# A nanobody against a thermonuclease family protein

The nanobody covers a largely helical surface of a thermonuclease family protein from Methylobacteriaceae. Leucine, alanine and tyrosine side chains form a nonpolar patch there, accompanied by polar glutamines and an arginine. All structures and binding effects described here are computed predictions, not measurements.

Target sequence: GETVPATAVPPPAPPAPIPSNAGPEVRGVPEVVDTGTLTIRGRTVRLLGVVGEGGALARQLARYLRRREVVCSGDTEMRCRLDGDDLAALIVTAGGARATEDAPPDLVEAEDQARAERAGLWQRER

Starting nanobody: EVQLVESGGGLVQAGGSLRLSCVASGIFNFLSILAWYRQPPGNERDWVATIFAGSTNYADSVKGRFTVSRDNAKNTLYLQMNSLEPEDTATYYCWDRLDDIWGQGTLVTVSS

Folding the sequences together gives this model.
Amino acid sequence: GETVPATAVPPPAPPAPIPSNAGPEVRGVPEVVDTGTLTIRGRTVRLLGVVGEGGALARQLARYLRRREVVCSGDTEMRCRLDGDDLAALIVTAGGARATEDAPPDLVEAEDQARAERAGLWQRER
Amino acid sequence: EVQLVESGGGLVQAGGSLRLSCVASGIFNFLSILAWYRQPPGNERDWVATIFAGSTNYADSVKGRFTVSRDNAKNTLYLQMNSLEPEDTATYYCWDRLDDIWGQGTLVTVSS
């Protein structure tokens, strides 16, 4: 038989479908305030560990997220997922935002990668 | 509408180098996946290289010889091609995956 690609490995059983009361999750197609701040169904969602950028980067993120649903959970600051991927990590890895001083280790690593690869904010030309 | 224009192709001897450029009429999205493909004469379009936020990936046939890069300030995608071989002869296309936009291509001919 063929080798199963990593993306085809059966995922762990999904959590039960989101209950009708939804708990602490916020779900929807976001509006982008900046690269660290979204609005979902009228609720402001701040991405945990991210220093957001406005302007062109915010507009680019908005275009990327157009018609795409994210799922966020948390309190004052939230973790959001896009198609199962951590949205903050995606943004920071691509150089769209900085990690805060006290960001979780995965965002610090994402920022280090973005800096090393000269992505987005970190790009420099002679 | 956003357009992509490749340039830098031409005739070069085996062992030589060329640098291709792909300039966009709009700003590349920082989240875009950008790629180079090539179509050898009489063949299908083959993937060459991909770049996402500085992370690069290459087809086995070009690893170590080709380097993809991007410059967001100049809104340009590059392909540096070294140690060219006759089998590298093809029309080279750039592709913006996010918007599914292709350039018109630039012909590279590698003579022995």

Numbering is sequential along each chain and follows no antibody scheme. At the start, the binder's Phe30 and Leu31 in CDR1, and Phe52 and Ala53 in CDR2, cover the nonpolar patch. In CDR3, Leu98 rests on target Tyr64, and Asp99 forms a salt bridge with target Arg63.

Round 1. Relative to the starting design, Ala53Val in CDR2 makes the predicted interaction stronger. Alanine reaches only target Ala94, whereas valine also meets Leu90 and Thr93. The pose shifts, and binder Phe52 gains contact with target Tyr64. The branched side chain probably fills out this mostly nonpolar spot, and the variant becomes the working design.

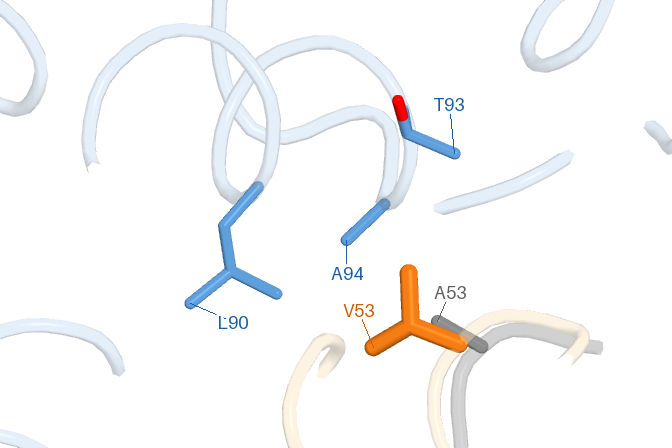
Ala53Val near target Leu90, Thr93 and Ala94, with the old binder laid onto the new pose (old side chain gray, new orange, target blue). In every panel, a dashed line is a polar contact in that particular model; a bond that most other predictions lack is treated as absent in the text.

Round 2. Phe28Ile + Phe30Ile + Arg97Lys leaves the modelled hold on the target tighter than the working design's. In CDR1, Ile30 keeps the backbone hydrogen bond to target Gln60 and the packing against Leu57 and Ala94, but gives up the ring's other contacts. Binder residue 28 only grazes Gln60 in either form, and residue 97 in CDR3 has no lasting contact. The contacts do not explain the gain, and all three substitutions carry forward.

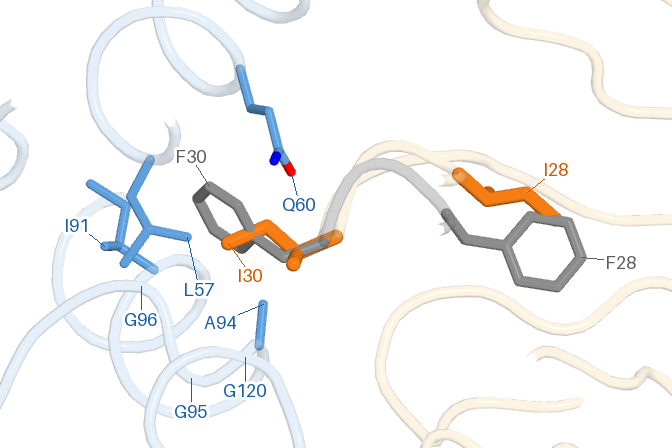
Phe30Ile and Phe28Ile, with target residues including Leu57, Gln60 and Ala94.

Round 3. After Leu98Phe in CDR3, the binder is expected to bind more loosely. The ring still lies against target Arg63 and Tyr64, but the backbone hydrogen bond to Arg63 disappears. Binder Leu31 also loses target Leu61, and binder Phe52 loses target Tyr64, suggesting that the bulkier residue unsettles nearby packing. Leu98 stays.

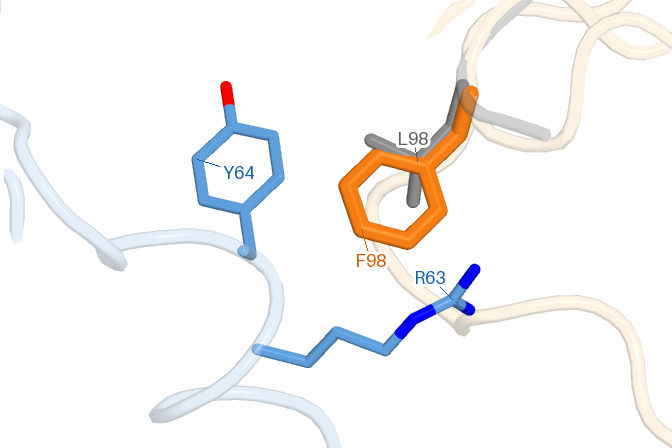
Leu98Phe beside target Arg63 and Tyr64, with the old binder laid onto the new pose.

Round 4. The Asn29Ser + Val53Leu + Leu98Lys variant's predicted grip is far looser than before, and no reliable pose emerges. Each CDR has a contact altered: Asn29 hydrogen-bonds to the backbone of target Gln60, Val53 sits on the nonpolar patch, and Leu98 lies against target Arg63 and Tyr64. Lysine might be repelled by that arginine, but its effect cannot be separated from the others. None is kept.

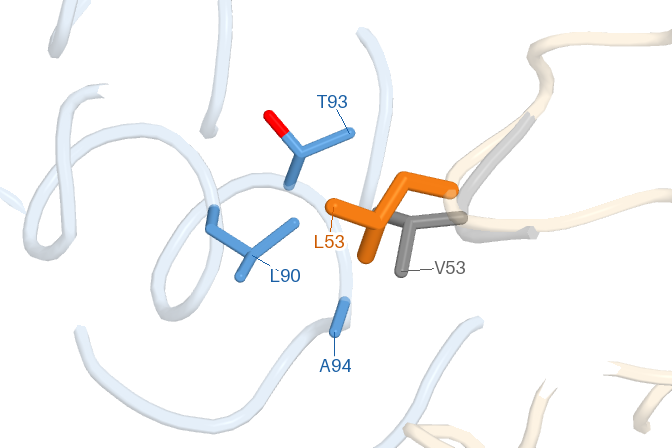
Val53Leu laid onto the earlier pose, near target Leu90, Thr93 and Ala94.

Round 5. In silico, the affinity of Ile28Leu + Asn29Thr + Val53Tyr declines sharply relative to the working design. The variant cannot be placed with confidence, so its contacts are unknown. Threonine may fail to reproduce Asn29's hydrogen bond to target Gln60, or tyrosine may crowd target Leu90, Thr93 and Ala94. The set is dropped.

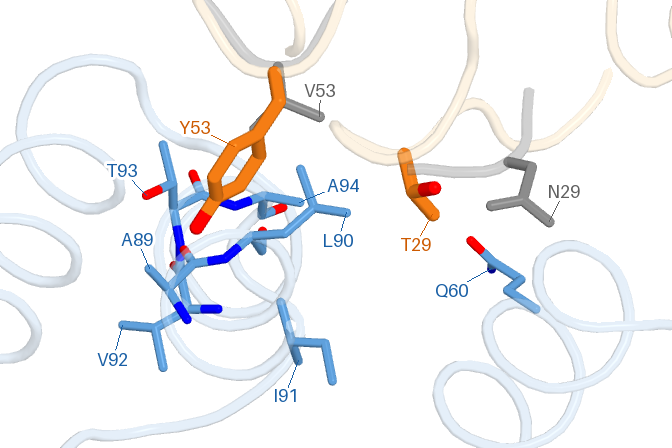
Val53Tyr and Asn29Thr laid onto the earlier pose, with target Gln60 and Ala89 through Ala94.

Round 6. Relative to the working design, Ile28Phe + Ile30Phe + Asp100Asn makes the computed interaction weaker. Phe30 regains packing against target Gln60, Leu61, Ile91 and Gly96, while binder Leu31 loses target Leu61. Binder residue 28 remains marginal, and residue 100 in CDR3 has no steady contact before or after. The ring's wider footprint does not yield a better design, and nothing is kept.

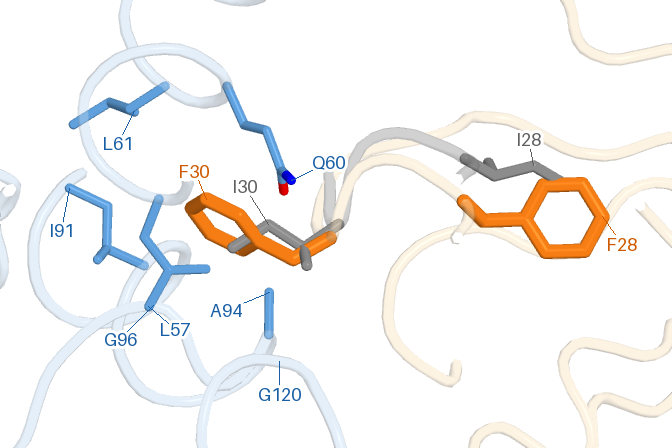
Ile30Phe and Ile28Phe, with target residues including Leu57, Gln60, Leu61 and Ile91.

Round 7. After Ile30Phe alone, the binder is predicted to bind about as before. The ring makes the same broad contacts as in round 6, while binder Leu98 loses its backbone hydrogen bond to target Arg63. Ile30 stays, although either residue serves. This suggests that the outcomes of rounds 2 and 6 depend on their other substitutions, alone or in combination.

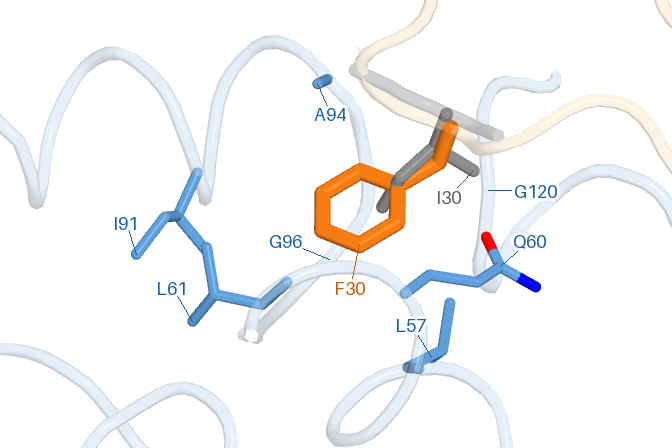
Ile30Phe among target Leu57, Gln60, Leu61, Ile91 and Ala94.

Round 8. The Ile27Lys + Gly54Glu + Leu98Glu variant's modelled grip is much looser, with no dependable pose. In the working design, Ile27 only brushes target Gln60 and Gly54 only brushes target Gln113, while Leu98 packs against target Arg63 and Tyr64. Placing charges at these sites, removing leucine's packing or losing glycine's flexibility could each contribute. All three are discarded.

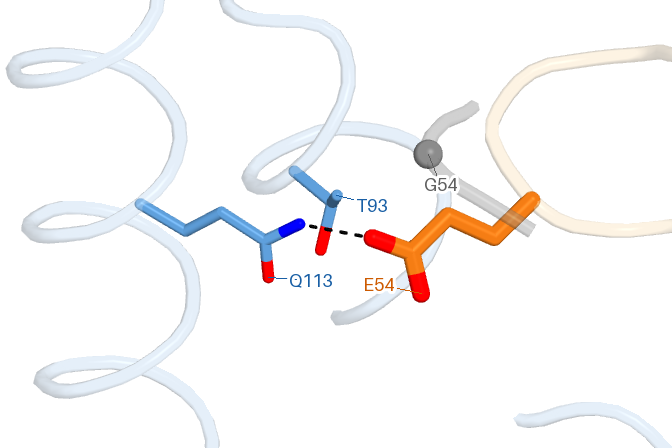
Gly54Glu near target Thr93 and Gln113.

Round 9. Ile30Glu leaves the predicted hold far looser than the working design's. Isoleucine lies against target Leu57 and Ala94, whereas the glutamate variant has no trustworthy placement. A carboxylate here would probably have to shed water without finding a compensating partner. Ile30 is retained.

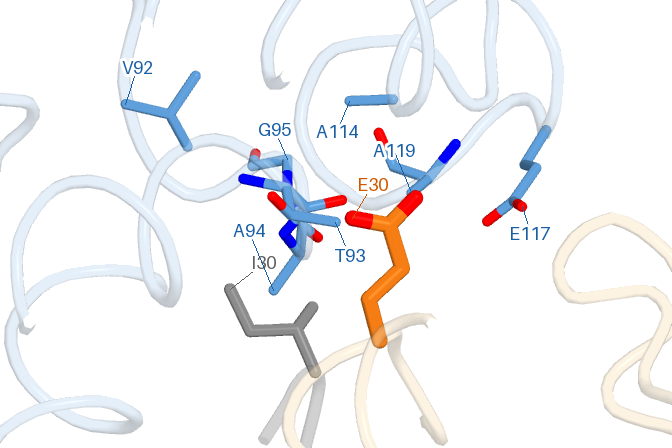
Ile30Glu laid onto the earlier pose, with target residues including Thr93, Ala94 and Glu117.

Round 10. The computed affinity of Ile30Leu + Leu31Phe + Leu98Asp falls far below the working design's. The pose shifts, and Leu30 leaves target Leu57 and Ala94 for Gly120. Phe31 gains target Gln60 and Ile91 but loses Leu90. Asp98 trades the contacts with target Arg63 and Tyr64 for a backbone hydrogen bond to Arg66, and binder Asn72 loses its hydrogen bond to the backbone of target Glu117. The new contacts apparently fail to replace the old ones, and the set is not adopted.

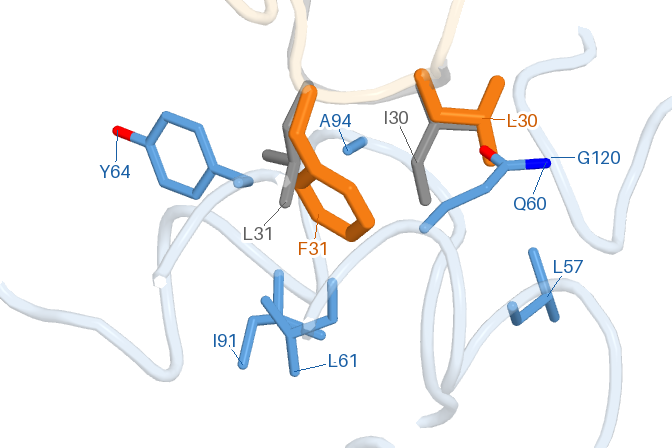
Leu31Phe and Ile30Leu, with target residues including Leu61, Tyr64, Ala94 and Gly120.

Round 11. Relative to the working design, Val53His makes the predicted interaction stronger. Histidine keeps target Thr93 and Ala94 but releases Leu90, and the backbone of neighbouring binder Gly54 gains a hydrogen bond to target Glu117. Elsewhere, binder Ile30 loses target Leu57, binder Phe52 loses target Tyr64, and binder Leu98 loses its hydrogen bond to target Arg63. The polar ring may settle CDR2 so that the new bond outweighs these losses. His53 joins the working design.

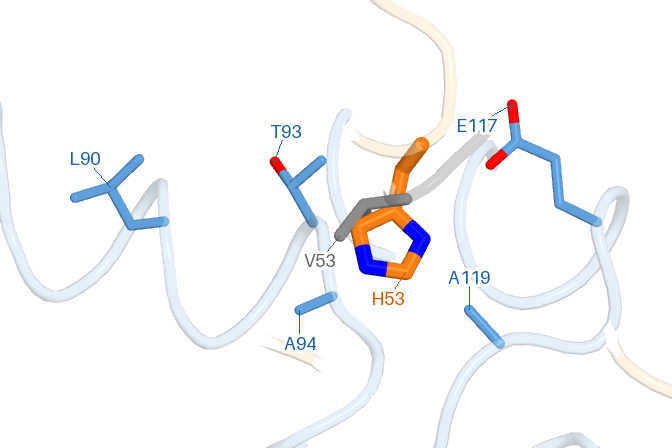
Val53His with target Leu90, Thr93, Ala94, Glu117 and Ala119.

Round 12. Gly54Asp + Asn57Ser + Asp99Tyr leaves the modelled hold much looser, and the pose is uncertain. Tyr99 cannot form the salt bridge to target Arg63, and Asp54 puts a negative charge where glycine bonds to target Glu117. Either seems a likelier cause than replacing Asn57, which only skims target Pro10 and Pro11. None carries forward.

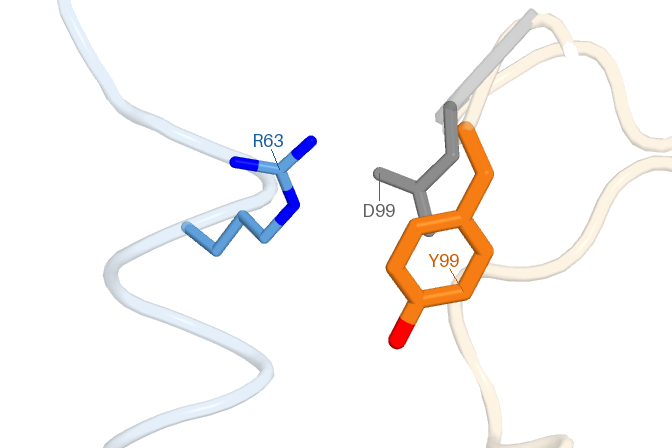
Asp99Tyr laid onto the earlier pose, beside target Arg63.

Round 13. After Ile33Tyr in CDR1, the binder is expected to bind far more loosely. Isoleucine has only a glancing contact with target Pro10, and the variant yields no reliable pose. There is little contact to lose, so the large ring may instead obstruct the target's proline-rich N-terminal segment or disturb the binder's own loops. Ile33 stays.

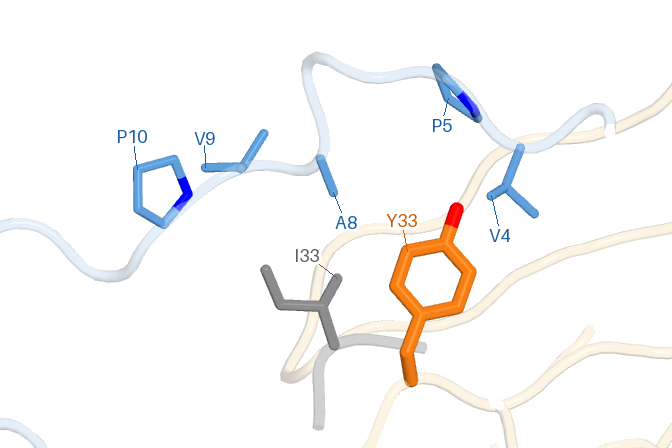
Ile33Tyr with target Val4, Pro5, Ala8, Val9 and Pro10.

Round 14. The Gly54Pro + Ser55Ala + Asp99Phe variant's predicted grip is far looser than before, and its placement is unresolved. Proline restricts CDR2 and lacks the backbone NH with which Gly54 can bond to target Glu117. Phenylalanine removes the charge paired with target Arg63, while binder Ser55 has no steady contact to lose. As in round 12, two polar links are put at risk together, so neither can be singled out. The set is dropped.

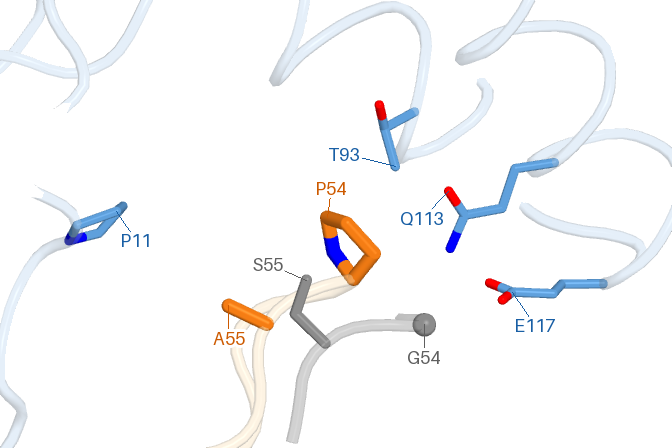
Gly54Pro and Ser55Ala near target Pro11, Thr93, Gln113 and Glu117.

Round 15. In silico, the Gly54Tyr variant's affinity declines steeply relative to the working design. Tyrosine adds packing against target Thr93, Gln113 and Glu117, but the backbone hydrogen bond to Glu117 is gone. This single substitution suggests that glycine's close approach or backbone freedom is worth more than the added surface. Gly54 is retained.

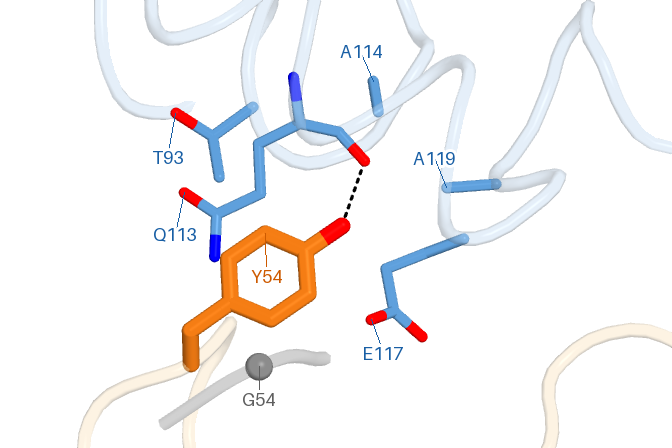
Gly54Tyr with target Thr93, Gln113, Ala114, Glu117 and Ala119.

Round 16. Relative to the working design, Ile30Val makes the computed interaction much weaker. The backbone hydrogen bond to target Gln60 survives, but the pose shifts and the side chain meets target Leu57 instead of Ala94. Although only one carbon smaller, valine may be too short to seat CDR1 as isoleucine or phenylalanine does. Ile30 stays.

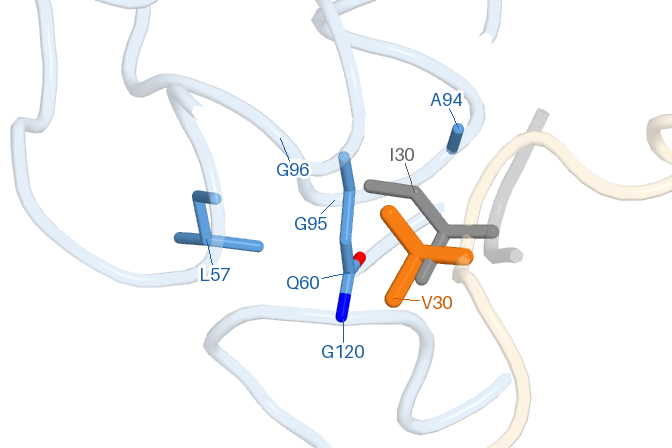
Ile30Val with target residues including Leu57, Gln60 and Ala94.

Round 17. Ile33Thr leaves the predicted hold about as it was. The faint contact with target Pro10 disappears, and binder Ile30 regains target Leu57. Together with round 13, this suggests that position 33 accepts a smaller side chain more readily than a larger one. The working design keeps Ile33.

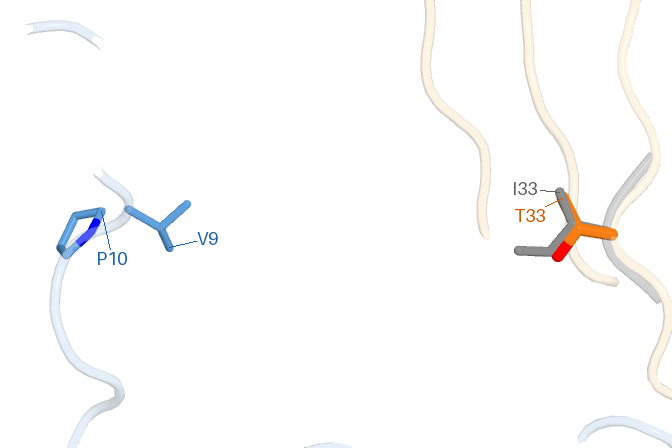
Ile33Thr near target Val9 and Pro10.

The best design is the one from round 11, which carries Phe28Ile + Phe30Ile + Ala53His + Arg97Lys. It is predicted to bind far better than the starting nanobody, and its interface is modelled with confidence.

Final sequence: EVQLVESGGGLVQAGGSLRLSCVASGIINILSILAWYRQPPGNERDWVATIFHGSTNYADSVKGRFTVSRDNAKNTLYLQMNSLEPEDTATYYCWDKLDDIWGQGTLVTVSS

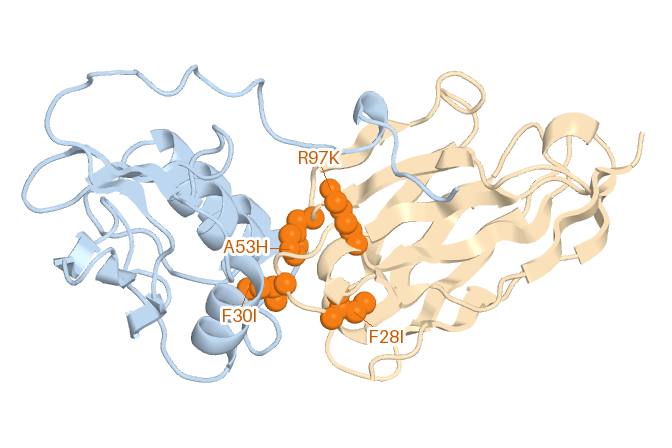
The final complex, with the target pale blue, the binder pale orange and the side chains that differ from the start as orange spheres.

The predictions favor a binder that covers the target's nonpolar patch with hydrophobic side chains. Binder position 30 takes isoleucine or phenylalanine against target Ala94. Binder Leu31 covers target Leu61, Tyr64 and Ala94, while binder Phe52 and Leu98 meet target Leu90 and Tyr64, respectively. At binder position 53, beside target Thr93 and Ala94, histidine is favored over valine, and valine over alanine.

The favored design also holds polar links from Asn29 and the backbone of residue 30 to target Gln60, from Gly54 to target Glu117, and from Asp99 to target Arg63, although Asn29 and Asp99 are never changed alone. Its framework adds contacts that no round varies: Tyr37, Arg45, Trp47 and Thr50 meet the target's N-terminal segment, and Asn72 bonds to target Glu117 and Gln123.

The predictions argue against glutamate or valine at binder position 30, tyrosine at 33 or 54, and phenylalanine at 98. They favor preserving the existing fit and the glycine at 54 over adding bulk merely to touch more of the target.